# A minibinder against a bacterial glyoxalase

Target, a bacterial glyoxalase: MPFTFVCIDHVQLAMPPGQESRAVAFYRDVLGMEHVPKPEPLASRGGAWFRAGAVAVHLGAEHDFRPARKAHPGLVVKGIEDIAATLEAAGHAVRWSDELPEVRRFHTDDPFGNRIEIIDGG

Starting minibinder, 67 residues: SERLEFKSSGIVERNGKAYEYIAYYDRVEKETYRLSRPLPNPNPTEEDKEAAFQEALAILLEVVRSR

Predicted starting complex, target first:
Amino acid sequence: MPFTFVCIDHVQLAMPPGQESRAVAFYRDVLGMEHVPKPEPLASRGGAWFRAGAVAVHLGAEHDFRPARKAHPGLVVKGIEDIAATLEAAGHAVRWSDELPEVRRFHTDDPFGNRIEIIDGG
Amino acid sequence: SERLEFKSSGIVERNGKAYEYIAYYDRVEKETYRLSRPLPNPNPTEEDKEAAFQEALAILLEVVRSR
Repeated sequence: MPFTFVCIDHVQLAMPPGQESRAVAFYRDVLGMEHVPKPEPLASRGGAWFRAGAVAVHLGAEHDFRPARKAHPGLVVKGIEDIAATLEAAGHAVRWSDELPEVRRFHTDDPFGNRIEIIDGG
Repeated sequence: SERLEFKSSGIVERNGKAYEYIAYYDRVEKETYRLSRPLPNPNPTEEDKEAAFQEALAILLEVVRSR
């Protein structure tokens, strides 16, 4: 029997242990994502989960955390100018790229230095 | 500087609040960085604008240094 990819269930990122409030301040309070509870077996491990529609971001607590230099999720967002302005106003730098002029996109960093790419979804 | 090229700055309003924005081009990453900081009122003094500009620039420089 053949198989078929369906979708990405979530993006797994990491964060320093014990800094869940900083994750909430960014993903919920700035980006407007819902802070969803972790399943009971996983709740004791720290970290935080966030969702907005089909987009799910999981941050796992990682001792000696260091952000990746290149690896990052690309998230398609409707209202790219609004999310950019929201990030800017909250004191997060927004890095616009002109290399692919057909589609607007930018990078930013979460509080832990995880690179996040936002792509214009109209 | 050699890496960053100043592009623009100015006042923008969002949800009834005023901000000083800055924009710099990063020649290494080939990206335009944009950042803003709040102003104390819609008719800011030159001192208010300079303080917000310097605050935004300090954040931007830290972002560049960490990359």

The site on the target comprised a helix carrying Ala85, Thr86, Glu88, Ala89 and Ala90, a loop from Gly91 to Ala93, and a strand from Val94 to Trp96, with His107 and Arg115 nearby. The binder's third strand paired with that target strand, through backbone hydrogen bonds from Thr32 to Trp96 and from Arg34 to Val94. Binder Glu31 and Arg34 formed salt bridges with target Arg95 and Glu88, respectively.

All structures and changes in binding described here were computed, not measured. Each round mutated the parent sequence, meaning the best design up to that point, and was compared with it.

## The binder's C-terminal end

In round 1, the model said that p.Arg67Gln greatly weakened the interface. Arg67, the binder's last residue, had rested against target Arg95, close to the positive charges of both Arg95 and Arg115. Glutamine might have been expected to relieve repulsion, yet the variant could not be placed on the target with confidence. The contacts did not explain this.

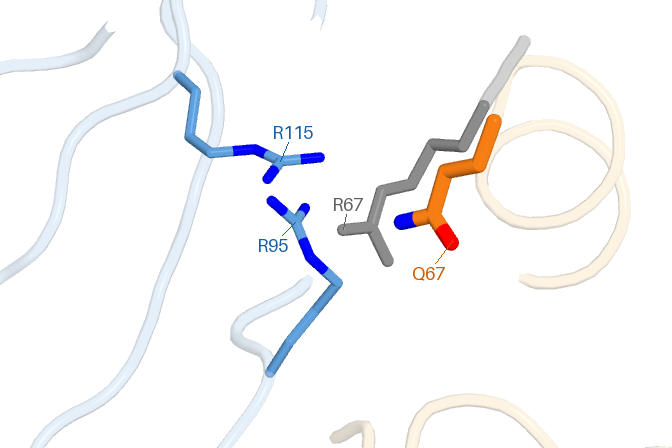
Close-up of p.Arg67Gln near target Arg95 and Arg115, with the old side chain gray, the new one orange and the target's residues blue. Throughout, dashed lines are the polar contacts of just the one model drawn; only those that persist from model to model count as bonds in the text.

In round 2, p.Val63Asn was evaluated for its effect on binding, and the prediction was unfavorable. Val63, in the binder's helix, had only grazed target Ala93 and Arg95, and asparagine did the same while also brushing Asp109. Target Gly91 lost its contact with binder Leu35 and gained one with Arg37. A polar amide may have suited this spot less well than a small hydrophobic group.

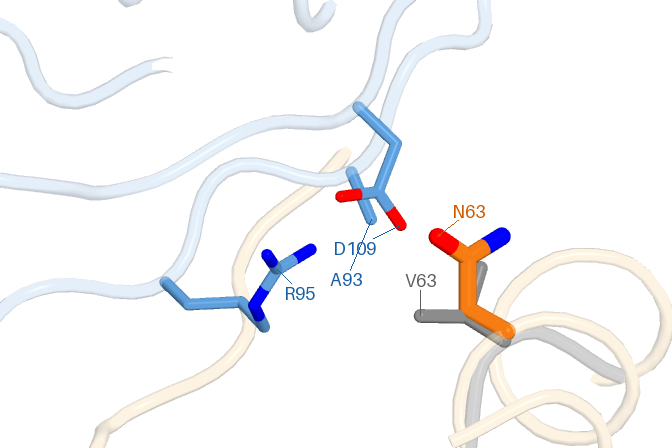
Close-up of p.Val63Asn with target Ala93, Arg95 and Asp109.

## The first strand and the target helix

In round 3, the predicted outcome of p.Arg14His for engagement of the target was an improvement. Arg14, on the binder's first strand, had lain against target Ala85 and Thr86 and hydrogen-bonded to Thr86. Histidine gave up that bond but extended the packing to Ala89. A compact ring plausibly fitted this alanine-rich helix face better than a long, charged chain. The variant became the parent sequence.

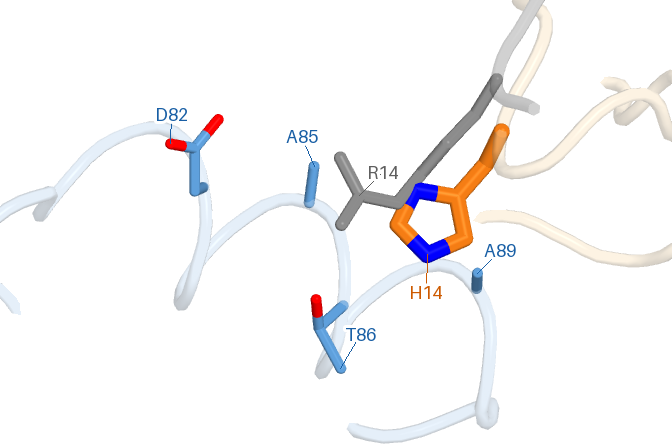
Close-up of p.Arg14His with target Asp82, Ala85, Thr86 and Ala89.

In round 4, the modelled interface with p.Ser8Gly was likely about equal to that of the parent sequence. Neither serine nor glycine at this first-strand position made lasting contact with the target, which fitted the neutral result. Ser8 was retained.

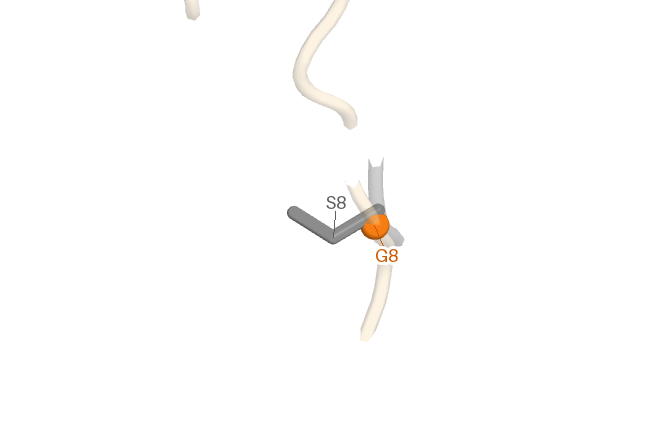
Close-up of p.Ser8Gly, with no target residue near enough to be drawn.

## The pairing strand and other contact points

In round 5, the model said that p.His14Arg with p.Tyr33Phe severely weakened the interface. Binder His14 had covered target Ala85, Thr86 and Ala89, and Tyr33, on the third strand, had packed against target Arg95. No reliable complex emerged for the variant. Since Arg14 had been tolerated in the starting design, suspicion fell on the loss of the tyrosine hydroxyl, although no hydrogen bond from it to the target had been seen.

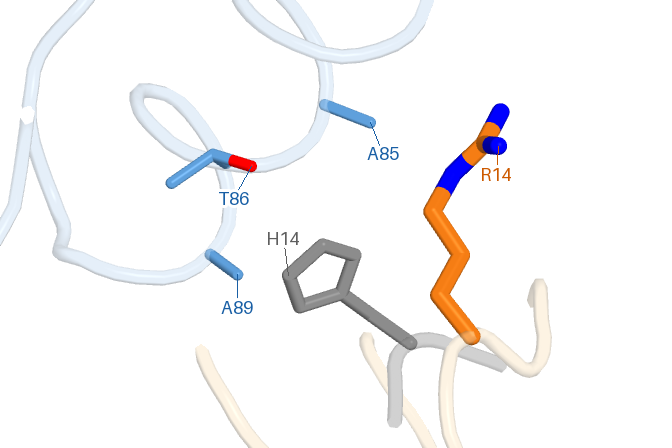
Close-up of p.His14Arg, laid onto the earlier design's pose, with target Ala85, Thr86 and Ala89.

In round 6, p.Tyr33Arg and p.Ser36Ala were evaluated together, and the prediction for binding was strongly unfavorable. The first replaced the ring lying on target Arg95 with a like charge. The second removed the hydroxyl from binder Ser36, which had hydrogen-bonded to the backbone of target Glu88. Either could have contributed, and the variant's position on the target was too uncertain to show new contacts.

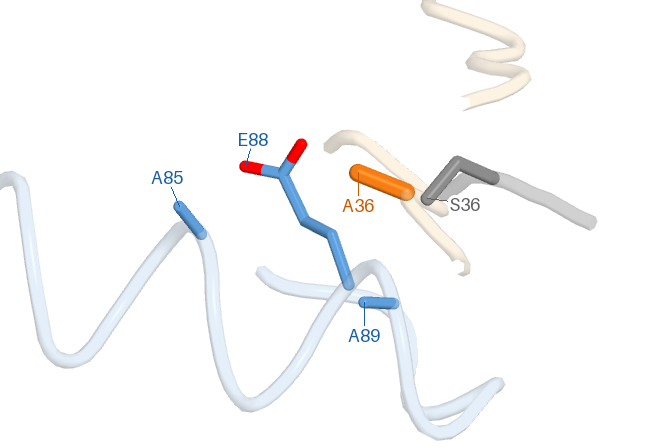
Close-up of p.Ser36Ala, laid onto the earlier design's pose, with target Ala85, Glu88 and Ala89.

In round 7, the predicted outcome of p.Arg67Gln, now in the His14 background, was a large loss. Binder Arg67 had again been leaning on target Arg95 with Arg115 close by, and glutamine again left no trustworthy arrangement. The preference for arginine thus held with either residue at position 14.

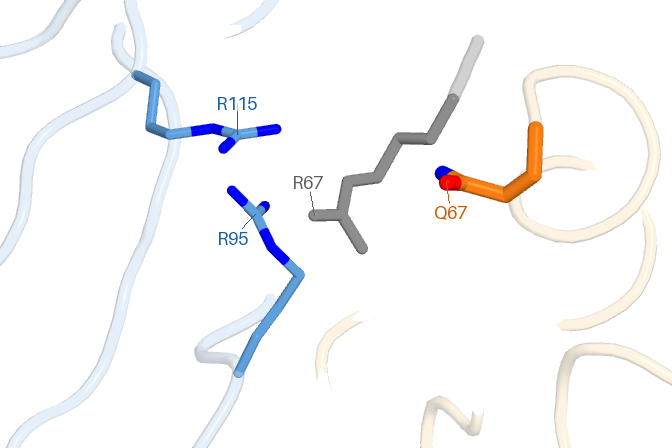
Close-up of p.Arg67Gln, laid onto the earlier design's pose, with target Arg95 and Arg115.

## Positions outside the contact surface

In round 8, the modelled interface with p.Leu57Phe was likely far worse than that of the parent sequence. Leu57, in the binder's helix, had no persistent contact with the target, yet the variant failed to dock convincingly. The bulkier ring may have disturbed the binder's own packing, but the contacts offered no explanation.

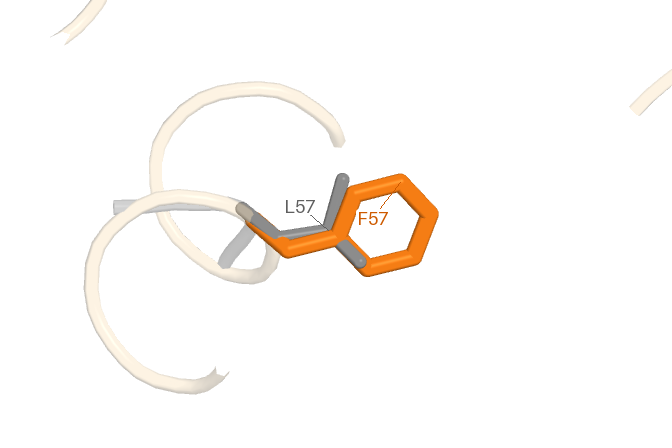
Close-up of p.Leu57Phe, laid onto the earlier design's pose, with no target residue near enough to be drawn.

## Around target Glu88 and Ala89

In round 9, the model said that p.Tyr19His with p.Arg34Phe sharply weakened the interface. Tyr19, on the binder's second strand, had rested on target Ala89. Binder Arg34 had packed against target Glu88 and formed a salt bridge with it, while its backbone bonded to Val94. Phenylalanine could not supply the charge, and histidine offered a smaller, more polar ring. The variant had no dependable placement, and the two effects could not be separated.

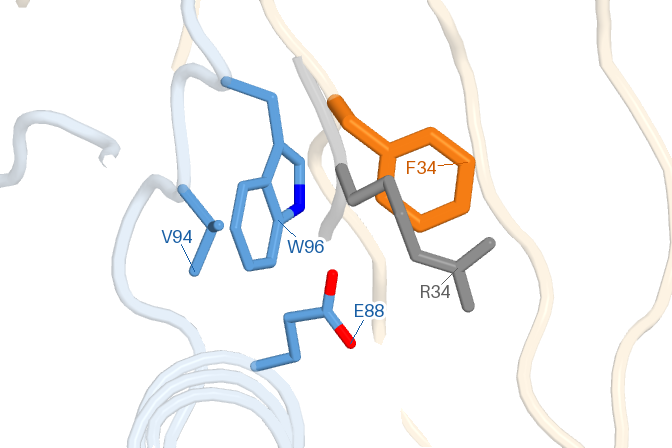
Close-up of p.Arg34Phe with target Glu88, Val94 and Trp96.

## The loop before the pairing strand

In round 10, p.Glu29Pro was evaluated for its effect on binding, and the prediction was strongly unfavorable. Binder Glu29 had not held any contact with the target, but with proline the binding mode became uncertain. Proline restricts the backbone and lacks an amide hydrogen, so it may have distorted the turn into the third strand.

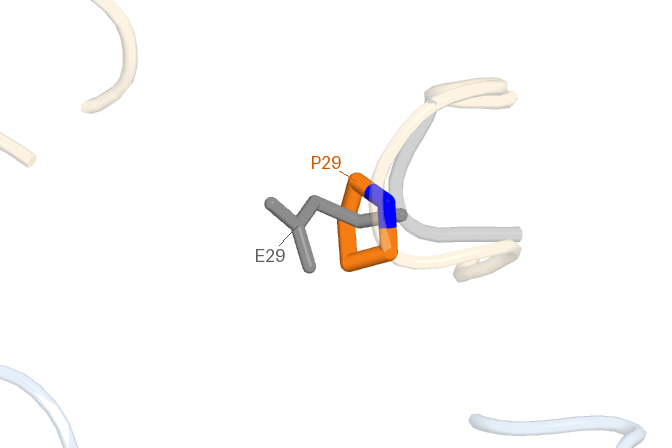
Close-up of p.Glu29Pro, with no target residue near enough to be drawn.

## The target helix and the loop after it

In round 11, the predicted outcome of p.His14Arg with p.Leu35Val was an improvement. Binder Arg14 recovered its hydrogen bond to target Thr86 and lost the contact with Ala89. Val35 sat against target Gly91 and Ala93 as leucine had, and Ile59 in the binder's helix now reached Gly91 too.

This variant differed from the starting design only at position 35, yet surpassed a parent sequence that had already improved on the start, which pointed to valine. Its short, branched side chain favors strand geometry and may have let the target loop settle closer. Both mutations were carried forward.

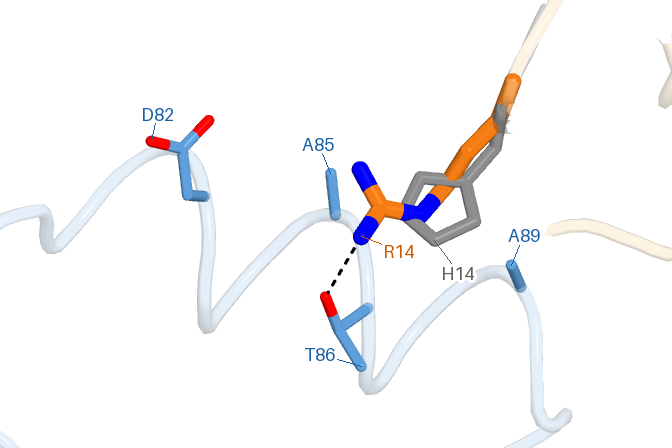
Close-up of p.His14Arg with target Asp82, Ala85, Thr86 and Ala89.

In round 12, the modelled interface with p.Tyr19Arg and p.Val63Ala was likely much worse than that of the parent sequence. Binder Tyr19 had covered target Ala89, and Val63 had lightly touched Ala93 and Arg95. No credible complex was obtained. Arginine may have been a poor partner for an alanine methyl group, and Ala63 may have left a gap, but neither mutation was tested alone.

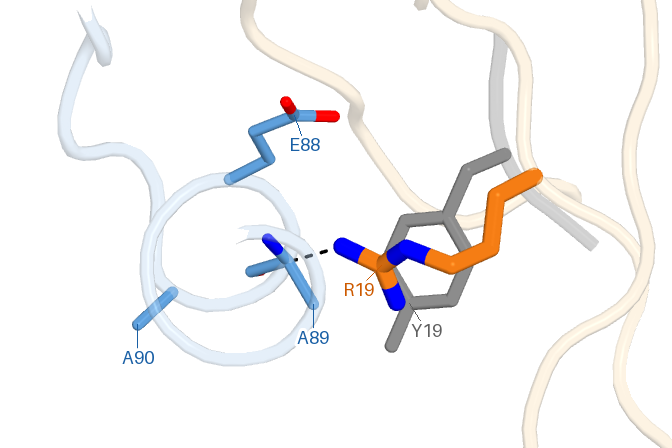
Close-up of p.Tyr19Arg with target Glu88, Ala89 and Ala90.

## The charged partners, target Arg95 and Glu88

In round 13, the model said that p.Tyr33Asp with p.Arg67Gln greatly weakened the interface. Binder Tyr33 had packed on target Arg95, while Arg67 in this parent sequence merely lay near Arg95 and Arg115. Both mutations looked electrostatically sensible beside those arginines, yet the model found no convincing way to seat the variant. Gln67 had been damaging alone, so the effect of Asp33 remained unknown.

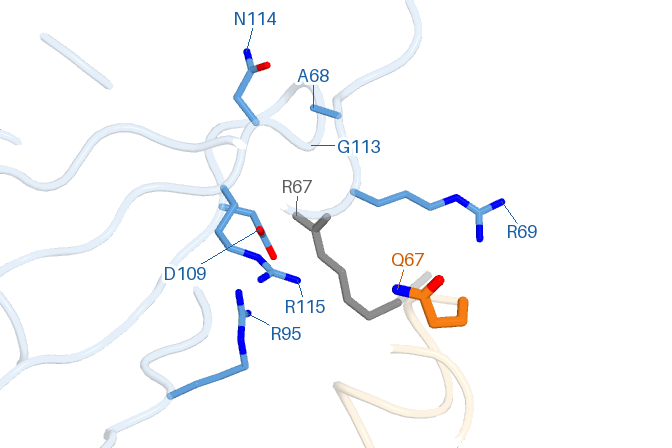
Close-up of p.Arg67Gln with target residues including Arg95, Asp109 and Arg115.

In round 14, p.Tyr33Thr and p.Arg34Lys were evaluated together, and the prediction for binding was strongly unfavorable. Binder Thr33 still touched target Arg95, and Lys34 kept the packing and salt bridge with Glu88 and the backbone bond to Val94.

The changes lay elsewhere. Binder Val35 and Ile59 both left target Gly91, and Ser36 exchanged its backbone-to-backbone bond with Glu88 for a different hydrogen bond to that residue. Binder Lys30 met target Glu99, and Val63 met Ala93. The binder appeared to have shifted away from the target loop, suggesting that keeping the salt bridge was not enough.

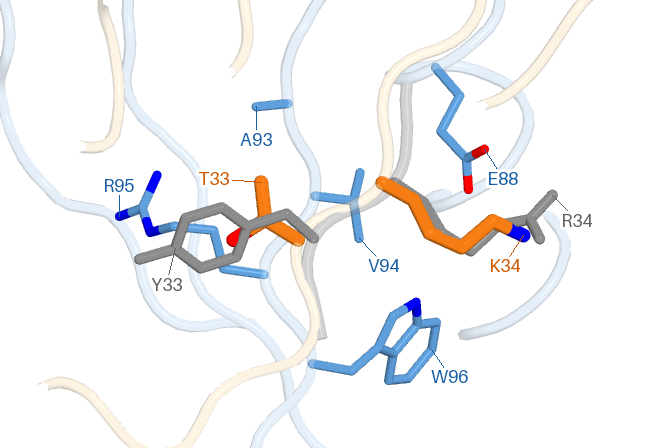
Close-up of p.Arg34Lys and p.Tyr33Thr with target Glu88, Ala93, Val94, Arg95 and Trp96.

In round 15, the predicted outcome of p.Arg34Asn with p.Arg37Asn was a large loss. Binder Arg34 had bridged to target Glu88, and Arg37, further along the strand, had lain against Gly91. The short, neutral asparagines probably could not replace those interactions, though their separate costs were unknown. The variant's placement was unresolved.

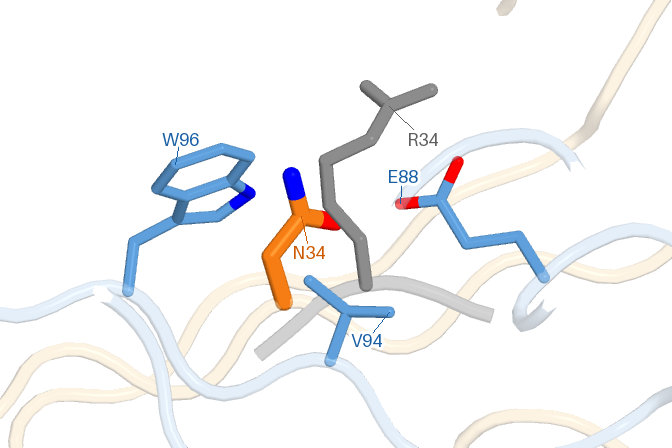
Close-up of p.Arg34Asn with target Glu88, Val94 and Trp96.

In round 16, the modelled interface with p.Arg34Leu was likely far worse than that of the parent sequence. Leucine could in principle keep the backbone bond to target Val94, but not the salt bridge to Glu88, and no reliable complex formed in the model. This single mutation showed that the position mattered by itself. Together with round 14, it suggested a need for arginine's reach and shape as well as its charge.

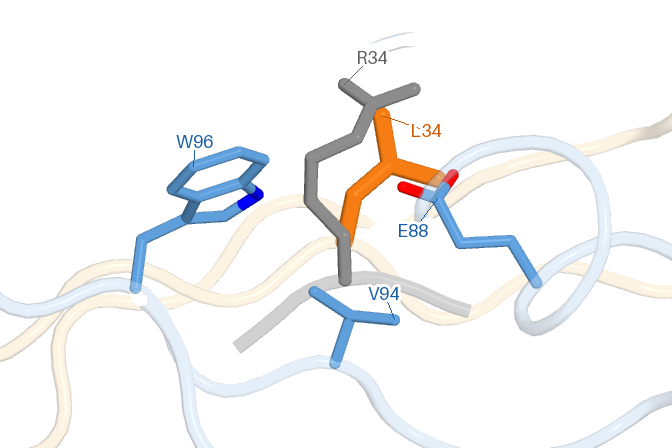
Close-up of p.Arg34Leu, laid onto the earlier design's pose, with target Glu88, Val94 and Trp96.

In round 17, the model said that p.Arg67Tyr severely weakened the interface. Tyrosine removed the like charge near target Arg95 and Arg115 and offered a ring that could stack on arginine, but the variant could not be positioned with any certainty. As with glutamine, the contacts did not reveal why.

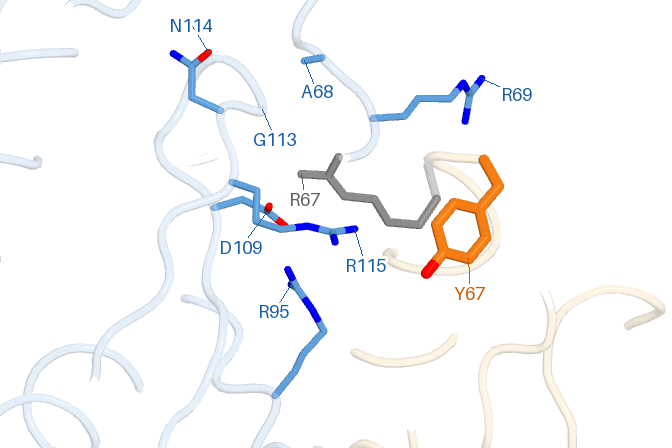
Close-up of p.Arg67Tyr with target residues including Arg95, Asp109 and Arg115.

## The face of the target helix

In round 18, p.Arg14His was evaluated in the Val35 background, and the prediction for binding was favorable. As in round 3, binder position 14 traded its hydrogen bond to target Thr86 for packing across Ala85, Thr86 and Ala89. The repeat supported the inference that covering this helix face mattered more than the bond. The mutation was kept.

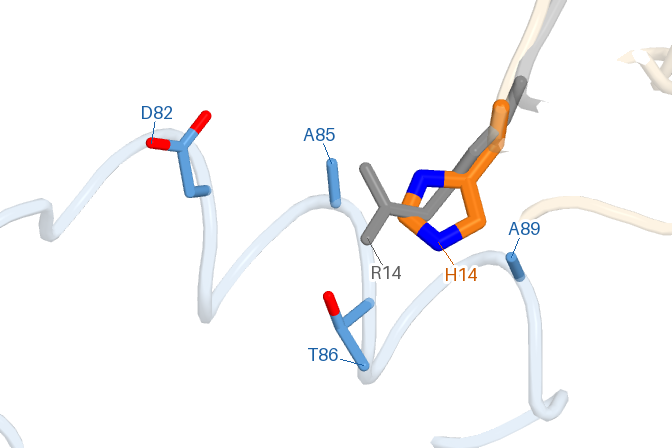
Close-up of p.Arg14His with target Asp82, Ala85, Thr86 and Ala89.

## What the target wanted from a binder

The best design came from round 18: SERLEFKSSGIVEHNGKAYEYIAYYDRVEKETYRVSRPLPNPNPTEEDKEAAFQEALAILLEVVRSR

It differed from the start by p.Arg14His and p.Leu35Val. Its interface was modelled with confidence and was predicted to be far better than the starting one.

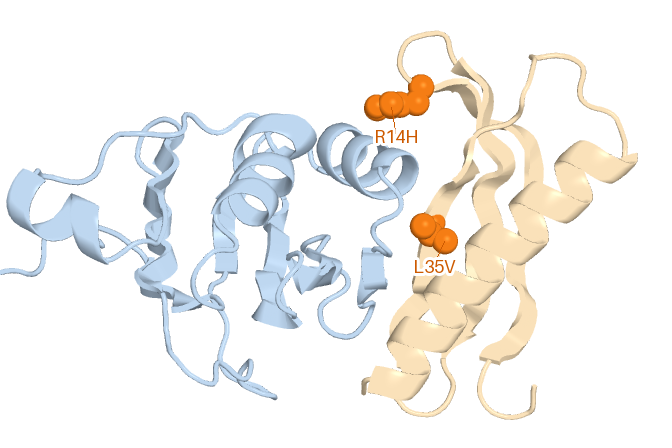
The whole final complex, with the target pale blue, the binder pale orange and the side chains that differ from the start as orange spheres.

The predictions favored a binder strand paired with target Val94 and Trp96 through the backbones of Arg34 and Thr32. Along it, acidic Glu31 and aromatic Tyr33 met target Arg95, while Arg34 and Ser36 held Glu88. The target's small residues suited close packing, with compact Val35 on Gly91 and Ala93, Ile59 on Gly91, and the rings of His14 and Tyr19 on the helix. Glu31, Thr32 and Ile59 were never mutated, and Tyr19, Tyr33 and Ser36 changed only in pairs, so their side-chain requirements were less certain.

The predictions argued against replacing binder Arg34, or removing Arg67 merely because it sat near like charges. They also disfavored asparagine at 63 and, even away from the target, proline at 29 and phenylalanine at 57.